An arginine on a helix of the target, chorismate mutase from Alphaproteobacteria, meets both CDR-L1 and CDR-L2 of the starting antibody Fv. The site around it is mostly helical, with charged side chains surrounding small nonpolar patches. The structures and binding effects described here all come from computation, and none has been measured.

Target: MTECRDLAEVRRNIDRLDEAIVGLLAERAGFVSQAARFKDEEQAVVVPERIEAIISRVRHLATDRGCDADLMEALYRGMIDAFIAYERGVWRAAHPKR

Starting Fv: VH: EVQLVESGGGLVQPGGSLRLSCATSGFTFSSIDMSWVRQPPGKALEWLGFIRLKLKGGTTEYSASVKGRFSISRDNSQSILYLQMNTLRAEDSATYYCARNYSILKAFDYWGQGTSVTVSS VL: DIVMTQSPSSLAVSAGEKVTMSCKSSQSLFKKSKNADLLAWYQQKPGQSPKLLIYWADLRYSGVPDRFTGSGSGTDFTLTINGVQAEDLAVYYCKQSLSGTTFGGGTKLELK

Predicted starting complex, target first:
Amino acid sequence: MTECRDLAEVRRNIDRLDEAIVGLLAERAGFVSQAARFKDEEQAVVVPERIEAIISRVRHLATDRGCDADLMEALYRGMIDAFIAYERGVWRAAHPKR
Amino acid sequence: EVQLVESGGGLVQPGGSLRLSCATSGFTFSSIDMSWVRQPPGKALEWLGFIRLKLKGGTTEYSASVKGRFSISRDNSQSILYLQMNTLRAEDSATYYCARNYSILKAFDYWGQGTSVTVSS
Amino acid sequence: DIVMTQSPSSLAVSAGEKVTMSCKSSQSLFKKSKNADLLAWYQQKPGQSPKLLIYWADLRYSGVPDRFTGSGSGTDFTLTINGVQAEDLAVYYCKQSLSGTTFGGGTKLELK
């Protein structure tokens, strides 16, 4: 872990990480969009069992990396919420007679 | 398996106090908002308030009907939700439920069995 | 302050019939960030705690039979039971979660 000298160095490292995170989120959004195509009903966009499986997995991933699992869960729940709203929009655009 | 179990209900005199507990298991309690809801005999459900998850500071909000008299708290280490009821009145007689706020659905996905409170002289 | 009004307060039907009940809110329940109307329906059978049936106005919660259908948007919402069964005897509550939380007064379903 890099020990920064000042706040400017901290911010440069965060900015670098944000670039990588946005790239991964954009890729994730692409797959979320593809998932909508395989769903016959809008009901299938929201799958609580799948959501809880994702949360369980990311909590373990956070713990393995020495990161606060509660923090990671909170971030992922917000992200999943945004992606569900996005996927509903994609699904509805593909099924306009609803 | 998610479980919510209320306890601490009973008979109490007007002006009295009572503390209800909601023991939880089967989920990460500290990461979930929790609500209290009551139902007087033969009447509709009434939301009382909620307490936010640990990362949001465990802050609370209350309905106007109980604000100033009731206090919600949580013990994240023991996974217990509490409702402290002060200055009780006859109209507070009800079954009291704890409920889990599933934030993504904006709905109460699990409820306890309820505990009965009777305020009578 | 969002007011939730349910009607009728009670109704009695024969098994197998179609039932509809209304829930109206004093303001729109649509939340743009969720792309959803934040209205839920709960079923409370005699002597039991409530159970979630419908969320976001028209999506069935896990395990809820498909005879239960939520519909409507904005301020006007409907719960429909297509082919009522004996185990559907309950009080049905709508609830808004856009601004705080408010339950409707309930609709009691009875069998003749």
């Amino acid at each position: 872990m890099t020990e920064c000298r000042d706040l400017a160095e901290v911010r440069r490292n965060i900015d670098r990480l944000d670039e990588a995170i946005v790239g991964l989120l954009a890729e994730r959004a692409g797959f979320v969009s593809q998932a909508a195509r395989f769903k016959d009903e809008e009901q299938a966009v929201v799958v609580p069992e799948r959501i809880e499986a994702i949360i369980s997995r990311v909590r373990h991933l956070a713990t393995d990396r020495g990161c606060d699992a509660d923090l990671m869960e909170a971030l992922y729940r917000g992200m999943i919420d945004a992606f569900i709203a996005y996927e509903r929009g994609v699904w509805r655009a593909a099924h306009p007679k609803r | 398996e998610v479980q919510l179990v209320e306890s601490g209900g009973g008979l109490v005199q007007p002006g009295g106090s009572l503390r209800l507990s909601c023991a939880t298991s089967g989920f990460t309690f500290s990461s979930i908002d929790m609500s209290w809801v009551r139902q007087p005999p033969g009447k509709a459900l009434e939301w009382l308030g909620f307490i936010r998850l640990k990362l949001k500071g465990g802050t609370t909000e209350y309905s106007a009907s109980v604000k100033g008299r009731f206090s919600i708290s949580r013990d994240n280490s023991q996974s217990i939700l509490y409702l402290q009821m002060n200055t009780l009145r006859a109209e507070d007689s009800a079954t009291y439920y704890c409920a889990r706020n599933y934030s993504i659905l904006k709905a109460f996905d699990y409820w306890g069995q309820g505990t009965s409170v009777t305020v009578s002289s | 302050d969002i007011v939730m009004t349910q009607s009728p307060s009670s109704l009695a039907v024969s098994a197998g019939e179609k039932v509809t009940m209304s829930c109206k809110s004093s303001q729109s329940l649509f939340k743009k960030s969720k792309n959803a109307d934040l209205l839920a329906w709960y079923q409370q059978k005699p002597g039991q705690s409530p159970k979630l049936l419908i969320y976001w106005a028209d999506l069935r919660y896990s395990g809820v039979p498909d005879r239960f259908t939520g519909s409507g948007s904005g301020t006007d919402f409907t719960l429909t039971i297509n082919g009522v069964q004996a185990e559907d005897l309950a009080v049905y509550y709508c609830k808004q979660s856009l601004s705080g939380t408010t339950f409707g007064g309930g609709t009691k379903l009875e069998l003749k």

That arginine is the target's Arg88. Antibody residues are marked heavy or light and numbered sequentially along each chain.

## Mutant 1: light 33

Light S33Y leaves predicted affinity about the same. The serine only grazes the target's Ala85, and the larger tyrosine merely brushes Asp81 and Ala85, which suggests a position on the fringe of the site. The starting design remains the parent.

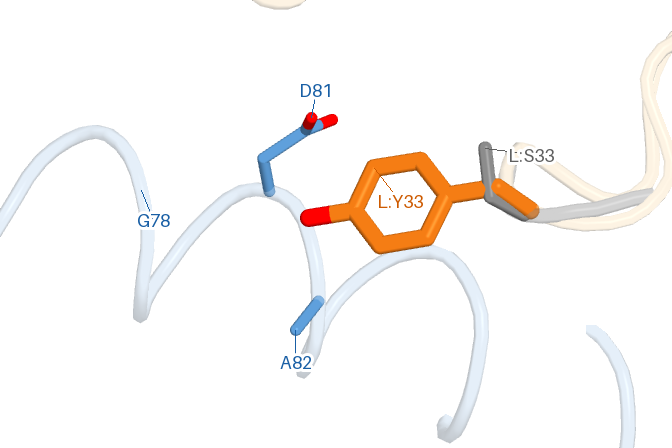
Light S33Y, with the old side chain in gray, the new one in orange, and target Gly78, Asp81 and Ala82 in blue. Here and below, any dashes link polar atoms that lie close in one sampled model; the text counts only contacts that most of the models share.

## Mutant 2: heavy 32, light 35

With heavy I32F + light N35L, predicted affinity rises. Heavy Phe32 rests against the target's Arg77, which the isoleucine hardly reached. Light Leu35 keeps a backbone hydrogen bond to target Arg88 and trades contact with Ala85 for contact with Arg88 and Arg92. Arginine's long carbon stem can suit nonpolar neighbors, though neither mutation can be credited alone. Both are carried forward.

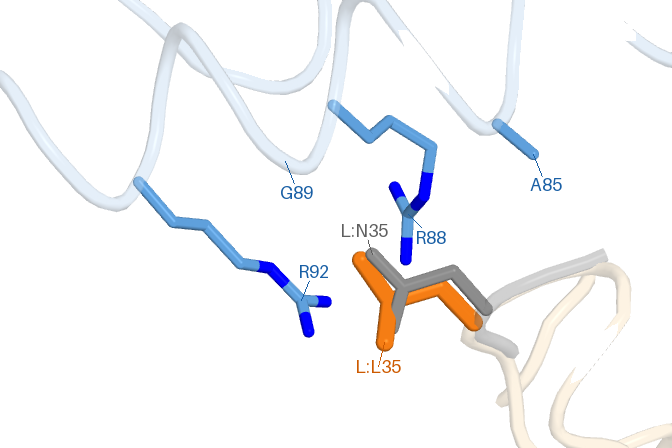
Light N35L beside target Ala85, Arg88, Gly89 and Arg92.

## Mutant 3: light 34

Light K34V is predicted to destabilize the complex severely. The lysine forms a salt bridge with the target's Asp81, which a short, uncharged valine cannot do. That loss is the likely cause, although the mutant gives no reliable structure to inspect. The lysine stays.

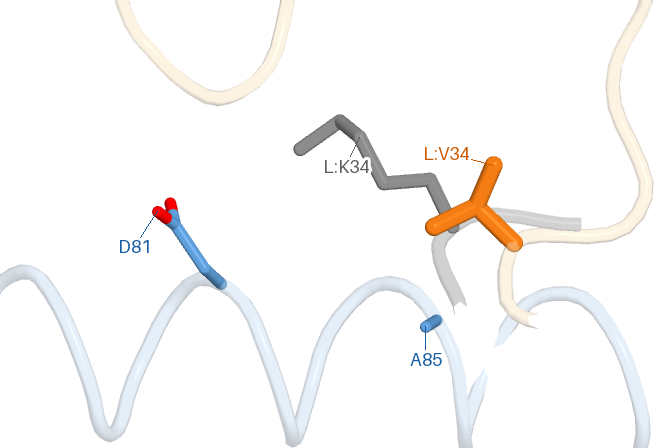
Light K34V with target Asp81 and Ala85.

## Mutant 4: light 56

Predicted affinity falls with light W56E. The tryptophan lies across the target's Val46, Ile84 and Arg88, whereas glutamate offers only a salt bridge to Arg88. Light Leu35 also loses its packing, and its backbone hydrogen bond moves from target Arg88 to Arg92. The charge pair apparently does not cover these losses here, so the parent stands.

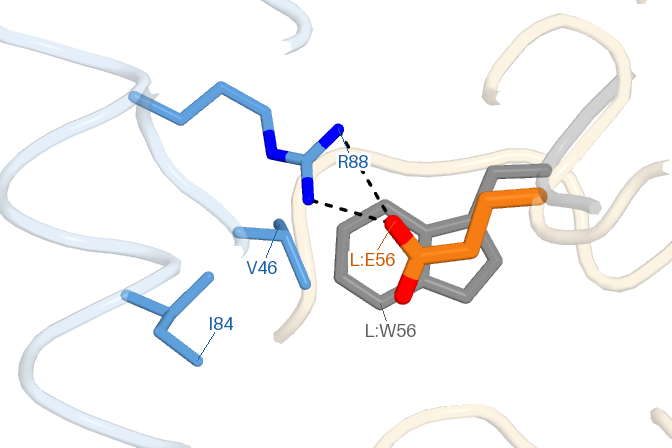
Light W56E near target Val46, Ile84 and Arg88.

## Mutant 5: heavy 30, 32, light 35, 60

Heavy S30D + F32M + light L35G + R60N has far lower predicted affinity and is dropped. No dependable binding mode emerges. The mutant removes side chains that lay against the target's Arg77, Arg88 and Arg92, alters the residue with a backbone hydrogen bond to Gln43, and puts an acid near Asp70. Any of these could contribute.

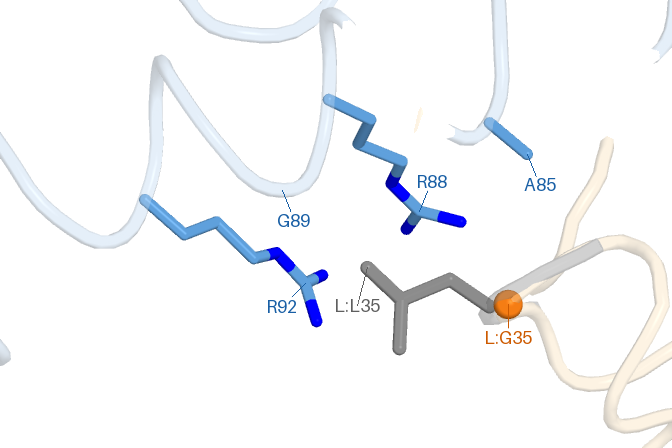
Light L35G with target Ala85, Arg88, Gly89 and Arg92.

## Mutant 6: heavy 102, light 35

Heavy Y102N + light L35N is predicted to destabilize the complex. Heavy Tyr102 leans on and hydrogen-bonds to the target's Glu52, which the shorter asparagine scarcely reaches. Light Asn35 returns to target Ala85, giving up the arginine packing. Elsewhere, light Tyr61 meets target Pro48, and light Asp58 approaches the like charge of target Glu42. Either mutation may be responsible, and neither is kept.

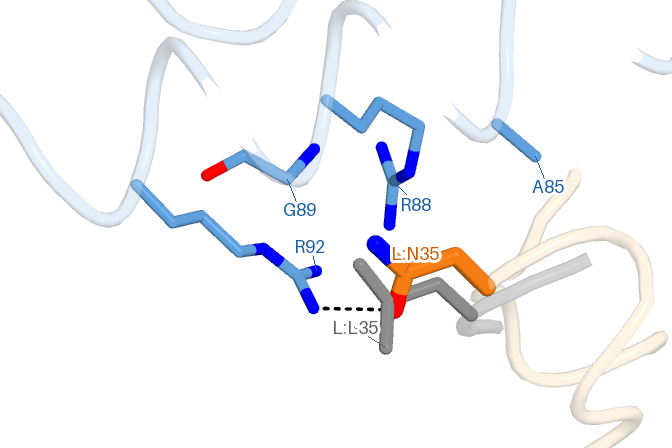
Light L35N among target Ala85, Arg88, Gly89 and Arg92.

## Mutant 7: light 55

Predicted affinity holds steady with light Y55F. Either ring at this framework position sits against the target's Val46, so the hydroxyl seems dispensable. The parent retains tyrosine.

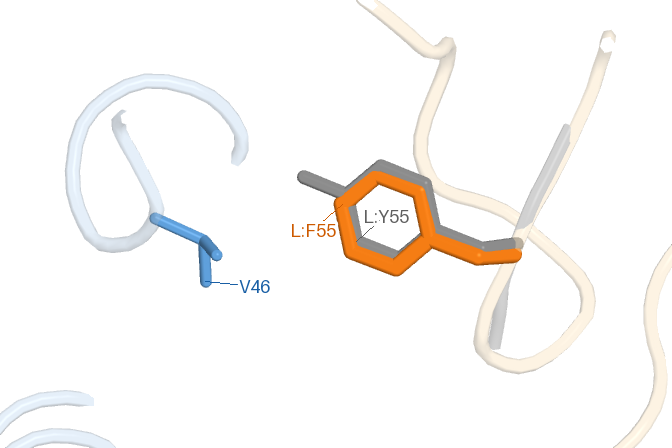
Light Y55F next to target Val46.

## Mutant 8: heavy 28, light 35

For heavy T28V + light L35T, predicted affinity is lower. Heavy Val28 contacts the target's Arg59 just as threonine did. Light Thr35 keeps the backbone hydrogen bond to target Arg88 but loses the packing against Arg88 and Arg92. That loss is the likelier cause, even though light Lys34 gains a backbone hydrogen bond to Arg88. The parent is unchanged.

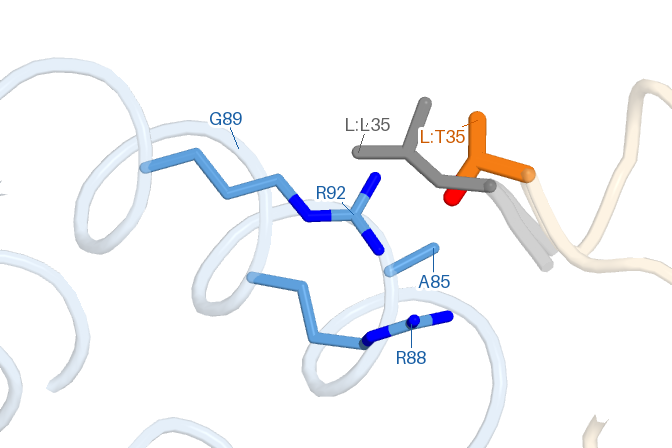
Light L35T beside target Ala85, Arg88, Gly89 and Arg92.

## Mutant 9: heavy 31

Heavy S31M is predicted to stabilize the complex. Serine touches and hydrogen-bonds to the target's Glu73, while methionine stretches across Asp70, Glu73 and Ala74. The broader fit of this flexible, uncharged side chain appears to outweigh losing both the hydrogen bond and heavy Phe32's contact with target Arg77. This mutant becomes the parent.

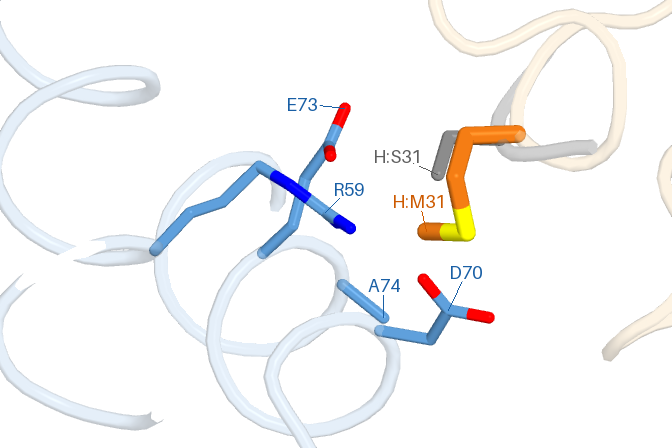
Heavy S31M with target Arg59, Asp70, Glu73 and Ala74.

## Mutant 10: heavy 31, light 35

Predicted affinity falls sharply with heavy M31G + light L35N. Glycine makes no lasting contact where methionine spanned the helix. Light Asn35 retains the backbone hydrogen bond to target Arg88, but not leucine's packing there or its backbone bond to Arg92. Heavy Leu55 gains contact with target Leu71, and light Asp58 a salt bridge to target Arg88, evidently without compensating. Both mutations are discarded.

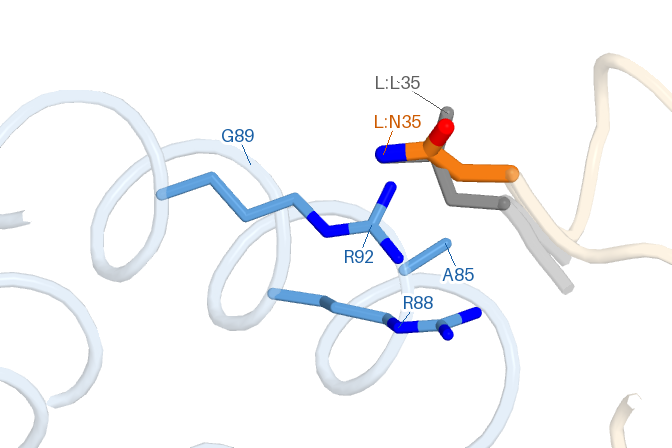
Light L35N near target Ala85, Arg88, Gly89 and Arg92.

## Mutant 11: light 35

Light L35D lowers predicted affinity. Aspartate forms a salt bridge with the target's Arg92 but gives up leucine's packing against Arg88, and light Leu59 loses target Val46. Polar contacts also appear from light Lys34 to target Arg88 and from light Arg60 to target Glu41. Even beside arginines, nonpolar contact seems worth more than a complementary charge at this position. Leucine stays.

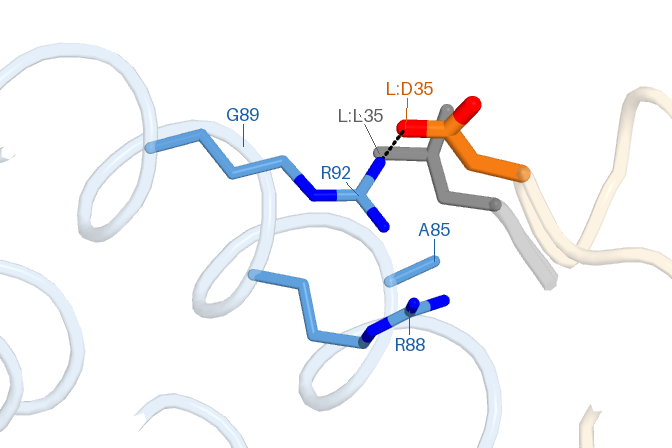
Light L35D with target Ala85, Arg88, Gly89 and Arg92.

## Mutant 12: heavy 105, light 33, 58, 62

Heavy L105R + light S33H + D58E + S62Y is predicted to destabilize the complex greatly and is set aside. In the parent, light Ser62 hydrogen-bonds to the target's Glu49, while the other mutated residues only skim the surface. Every replacement is larger, so crowding is possible, but without a trustworthy structure the cause remains open.

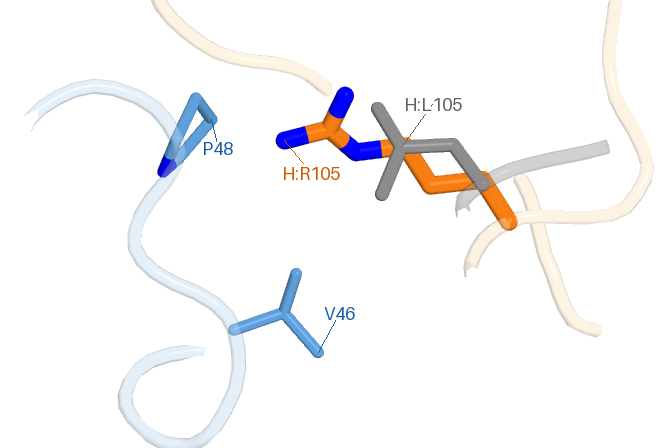
Heavy L105R near target Val46 and Pro48.

## Mutant 13: heavy 30, light 37, 56, 59

Predicted affinity is higher for heavy S30H + light D37E + W56D + L59N. Heavy His30 touches and hydrogen-bonds to the target's Asp70, which serine only grazed. Light Asp56 exchanges tryptophan's packing for a salt bridge to target Arg88. Light Asn59 leaves target Val46 but stays against Gln43, bonding to its backbone. Light 37 makes no steady contact in either form.

Neighbors adjust too: heavy Leu105 settles on target Pro48, and hydrogen bonds to target Arg88 and Gln43 now come from light Lys34 and Asp58 instead of light Leu35 and Arg60. An acid at light 56 lowered predicted affinity in mutant 4, so the gain may depend on aspartate's shorter reach or on the accompanying mutations. All four enter the parent.

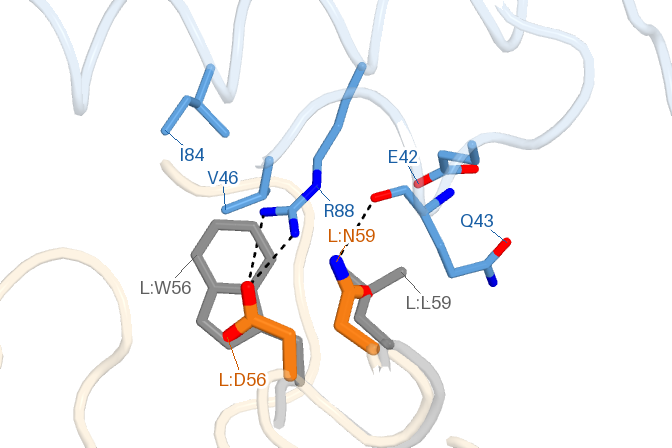
Light W56D + L59N with target Glu42, Gln43, Val46, Ile84 and Arg88.

## Mutant 14: heavy 31, 102

With heavy M31S + Y102N, predicted affinity falls. Serine makes only glancing contact with the target's Arg59, Asp70 and Glu73, and asparagine loses tyrosine's hydrogen bond and close fit to Glu52. Heavy Ile104 also slips off target Asp81. Both replacements look too short, though their effects cannot be separated, and the parent stands.

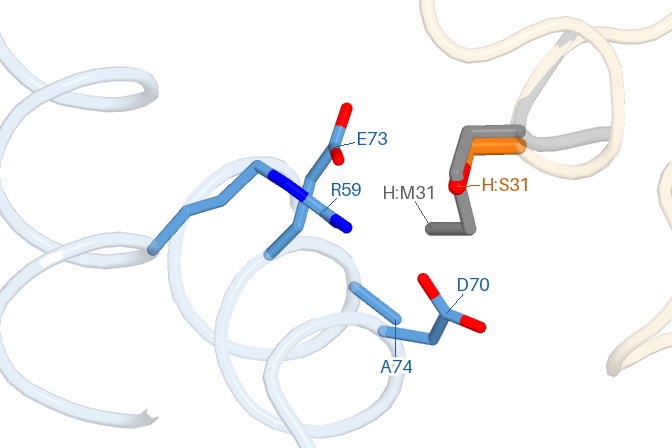
Heavy M31S beside target Arg59, Asp70, Glu73 and Ala74.

## Mutant 15: heavy 31

Heavy M31R gives much lower predicted affinity. The arginine forms a salt bridge with the target's Glu73, but lies against Arg59 and close to Arg77. Repulsion and the loss of methionine's fit probably overwhelm the bridge. Contacts from heavy Ile104, heavy Leu105 and light Asp58 to target Asp81, Pro48 and Gln43, respectively, are also lost. Methionine stays.

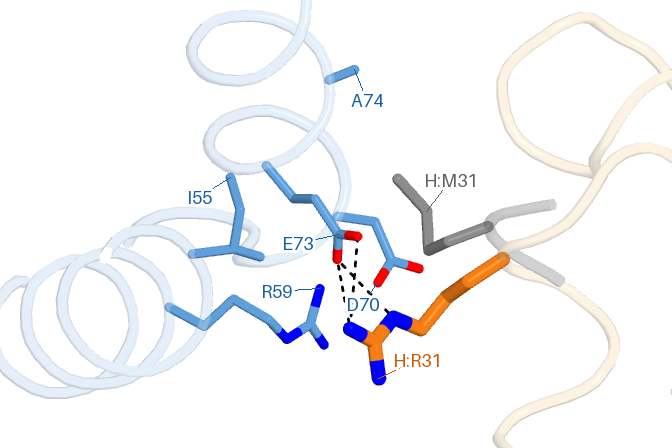
Heavy M31R among target Ile55, Arg59, Asp70, Glu73 and Ala74.

## Mutant 16: heavy 31, 102, 104, light 58

Predicted affinity falls steeply for heavy M31K + Y102H + I104F + light D58T, which is not kept. The antibody cannot be placed with confidence, so explanations are tentative. Lysine may meet the same repulsion as arginine, and phenylalanine may not fit where isoleucine nestles among the target's Ile51, Arg77, Ile80 and Asp81. Hydrogen bonds to target Glu52 and Gln43 are also at risk.

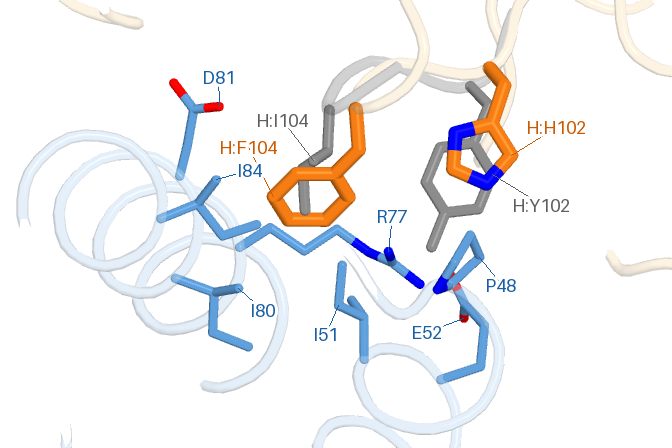
Heavy Y102H + I104F with target Pro48, Ile51, Glu52, Arg77, Ile80, Asp81 and Ile84.

## Mutant 17: light 56

Light D56R is predicted to destabilize the complex. The salt bridge to the target's Arg88 gives way to one with Asp81, already partnered by light Lys34. That lysine loses its backbone hydrogen bond to target Arg88, while light Leu35 shifts its own from Arg92 to Arg88 and rests on Arg92. A positive charge seems less suited than an acid to this spot, and aspartate is retained.

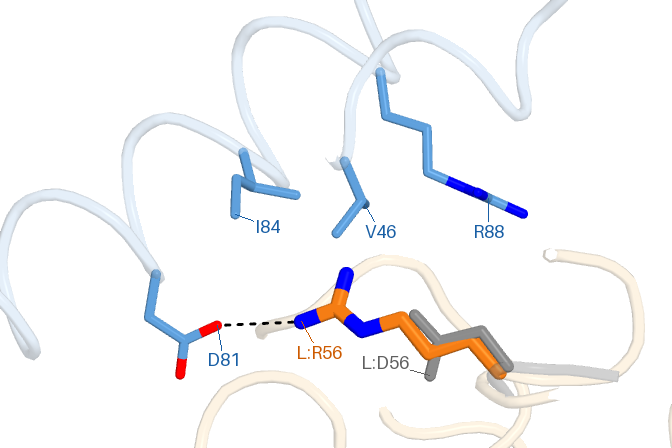
Light D56R near target Val46, Asp81, Ile84 and Arg88.

## Mutant 18: light 58

Light D58H makes little difference to predicted affinity. Aspartate touches and hydrogen-bonds to the target's Gln43, whereas histidine only brushes Glu42 and Gln43. Light Asn59 also loses its bond to the Gln43 backbone. The contacts do not explain why these losses cost so little. The parent is kept.

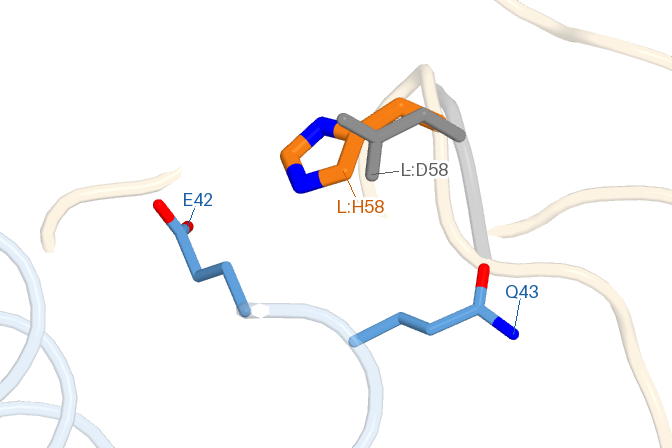
Light D58H beside target Glu42 and Gln43.

## The resulting design

Mutant 13 is the best overall, carrying heavy S30H + S31M + I32F and light N35L + D37E + W56D + L59N. Its predicted affinity is far higher than the starting design's, and its interface is modelled with moderate confidence.

Final Fv: VH: EVQLVESGGGLVQPGGSLRLSCATSGFTFHMFDMSWVRQPPGKALEWLGFIRLKLKGGTTEYSASVKGRFSISRDNSQSILYLQMNTLRAEDSATYYCARNYSILKAFDYWGQGTSVTVSS VL: DIVMTQSPSSLAVSAGEKVTMSCKSSQSLFKKSKLAELLAWYQQKPGQSPKLLIYDADNRYSGVPDRFTGSGSGTDFTLTINGVQAEDLAVYYCKQSLSGTTFGGGTKLELK

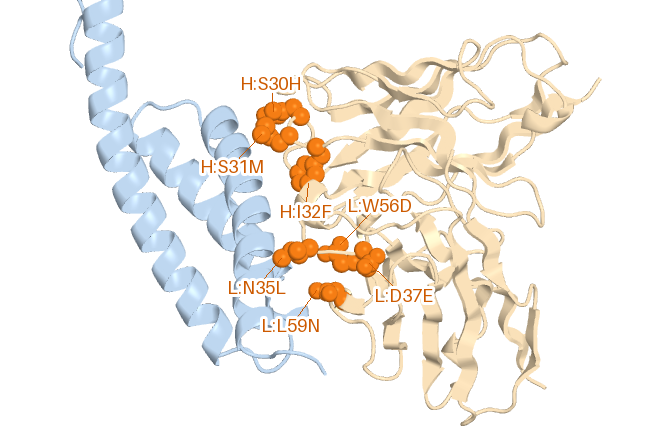
The final complex, with the target pale blue, the antibody pale orange, and side chains that differ from the start as orange spheres.

## What the target wants

On the heavy chain, the predictions favor a long, uncharged side chain at 31, lying across target Asp70, Glu73 and Ala74. Methionine there is the only gain traced to a single mutation. Evidence from combined mutations also supports heavy His30 at target Asp70, heavy Tyr102 at target Glu52, and heavy Ile104 against target Ile51 and Ile80.

On the light chain, they favor lysine at 34 to pair with target Asp81, and leucine at 35 against target Arg88. Tyrosine or phenylalanine at light 55 covers target Val46. Light Asp56 pairs with target Arg88, but improves on tryptophan only as tested with its companion mutations.

The predictions argue against arginine at heavy 31 or light 56, removing the charge at light 34, and small or polar residues at light 35. Above all, they caution against trading good packing for a salt bridge alone: every single mutation that does so lowers predicted affinity.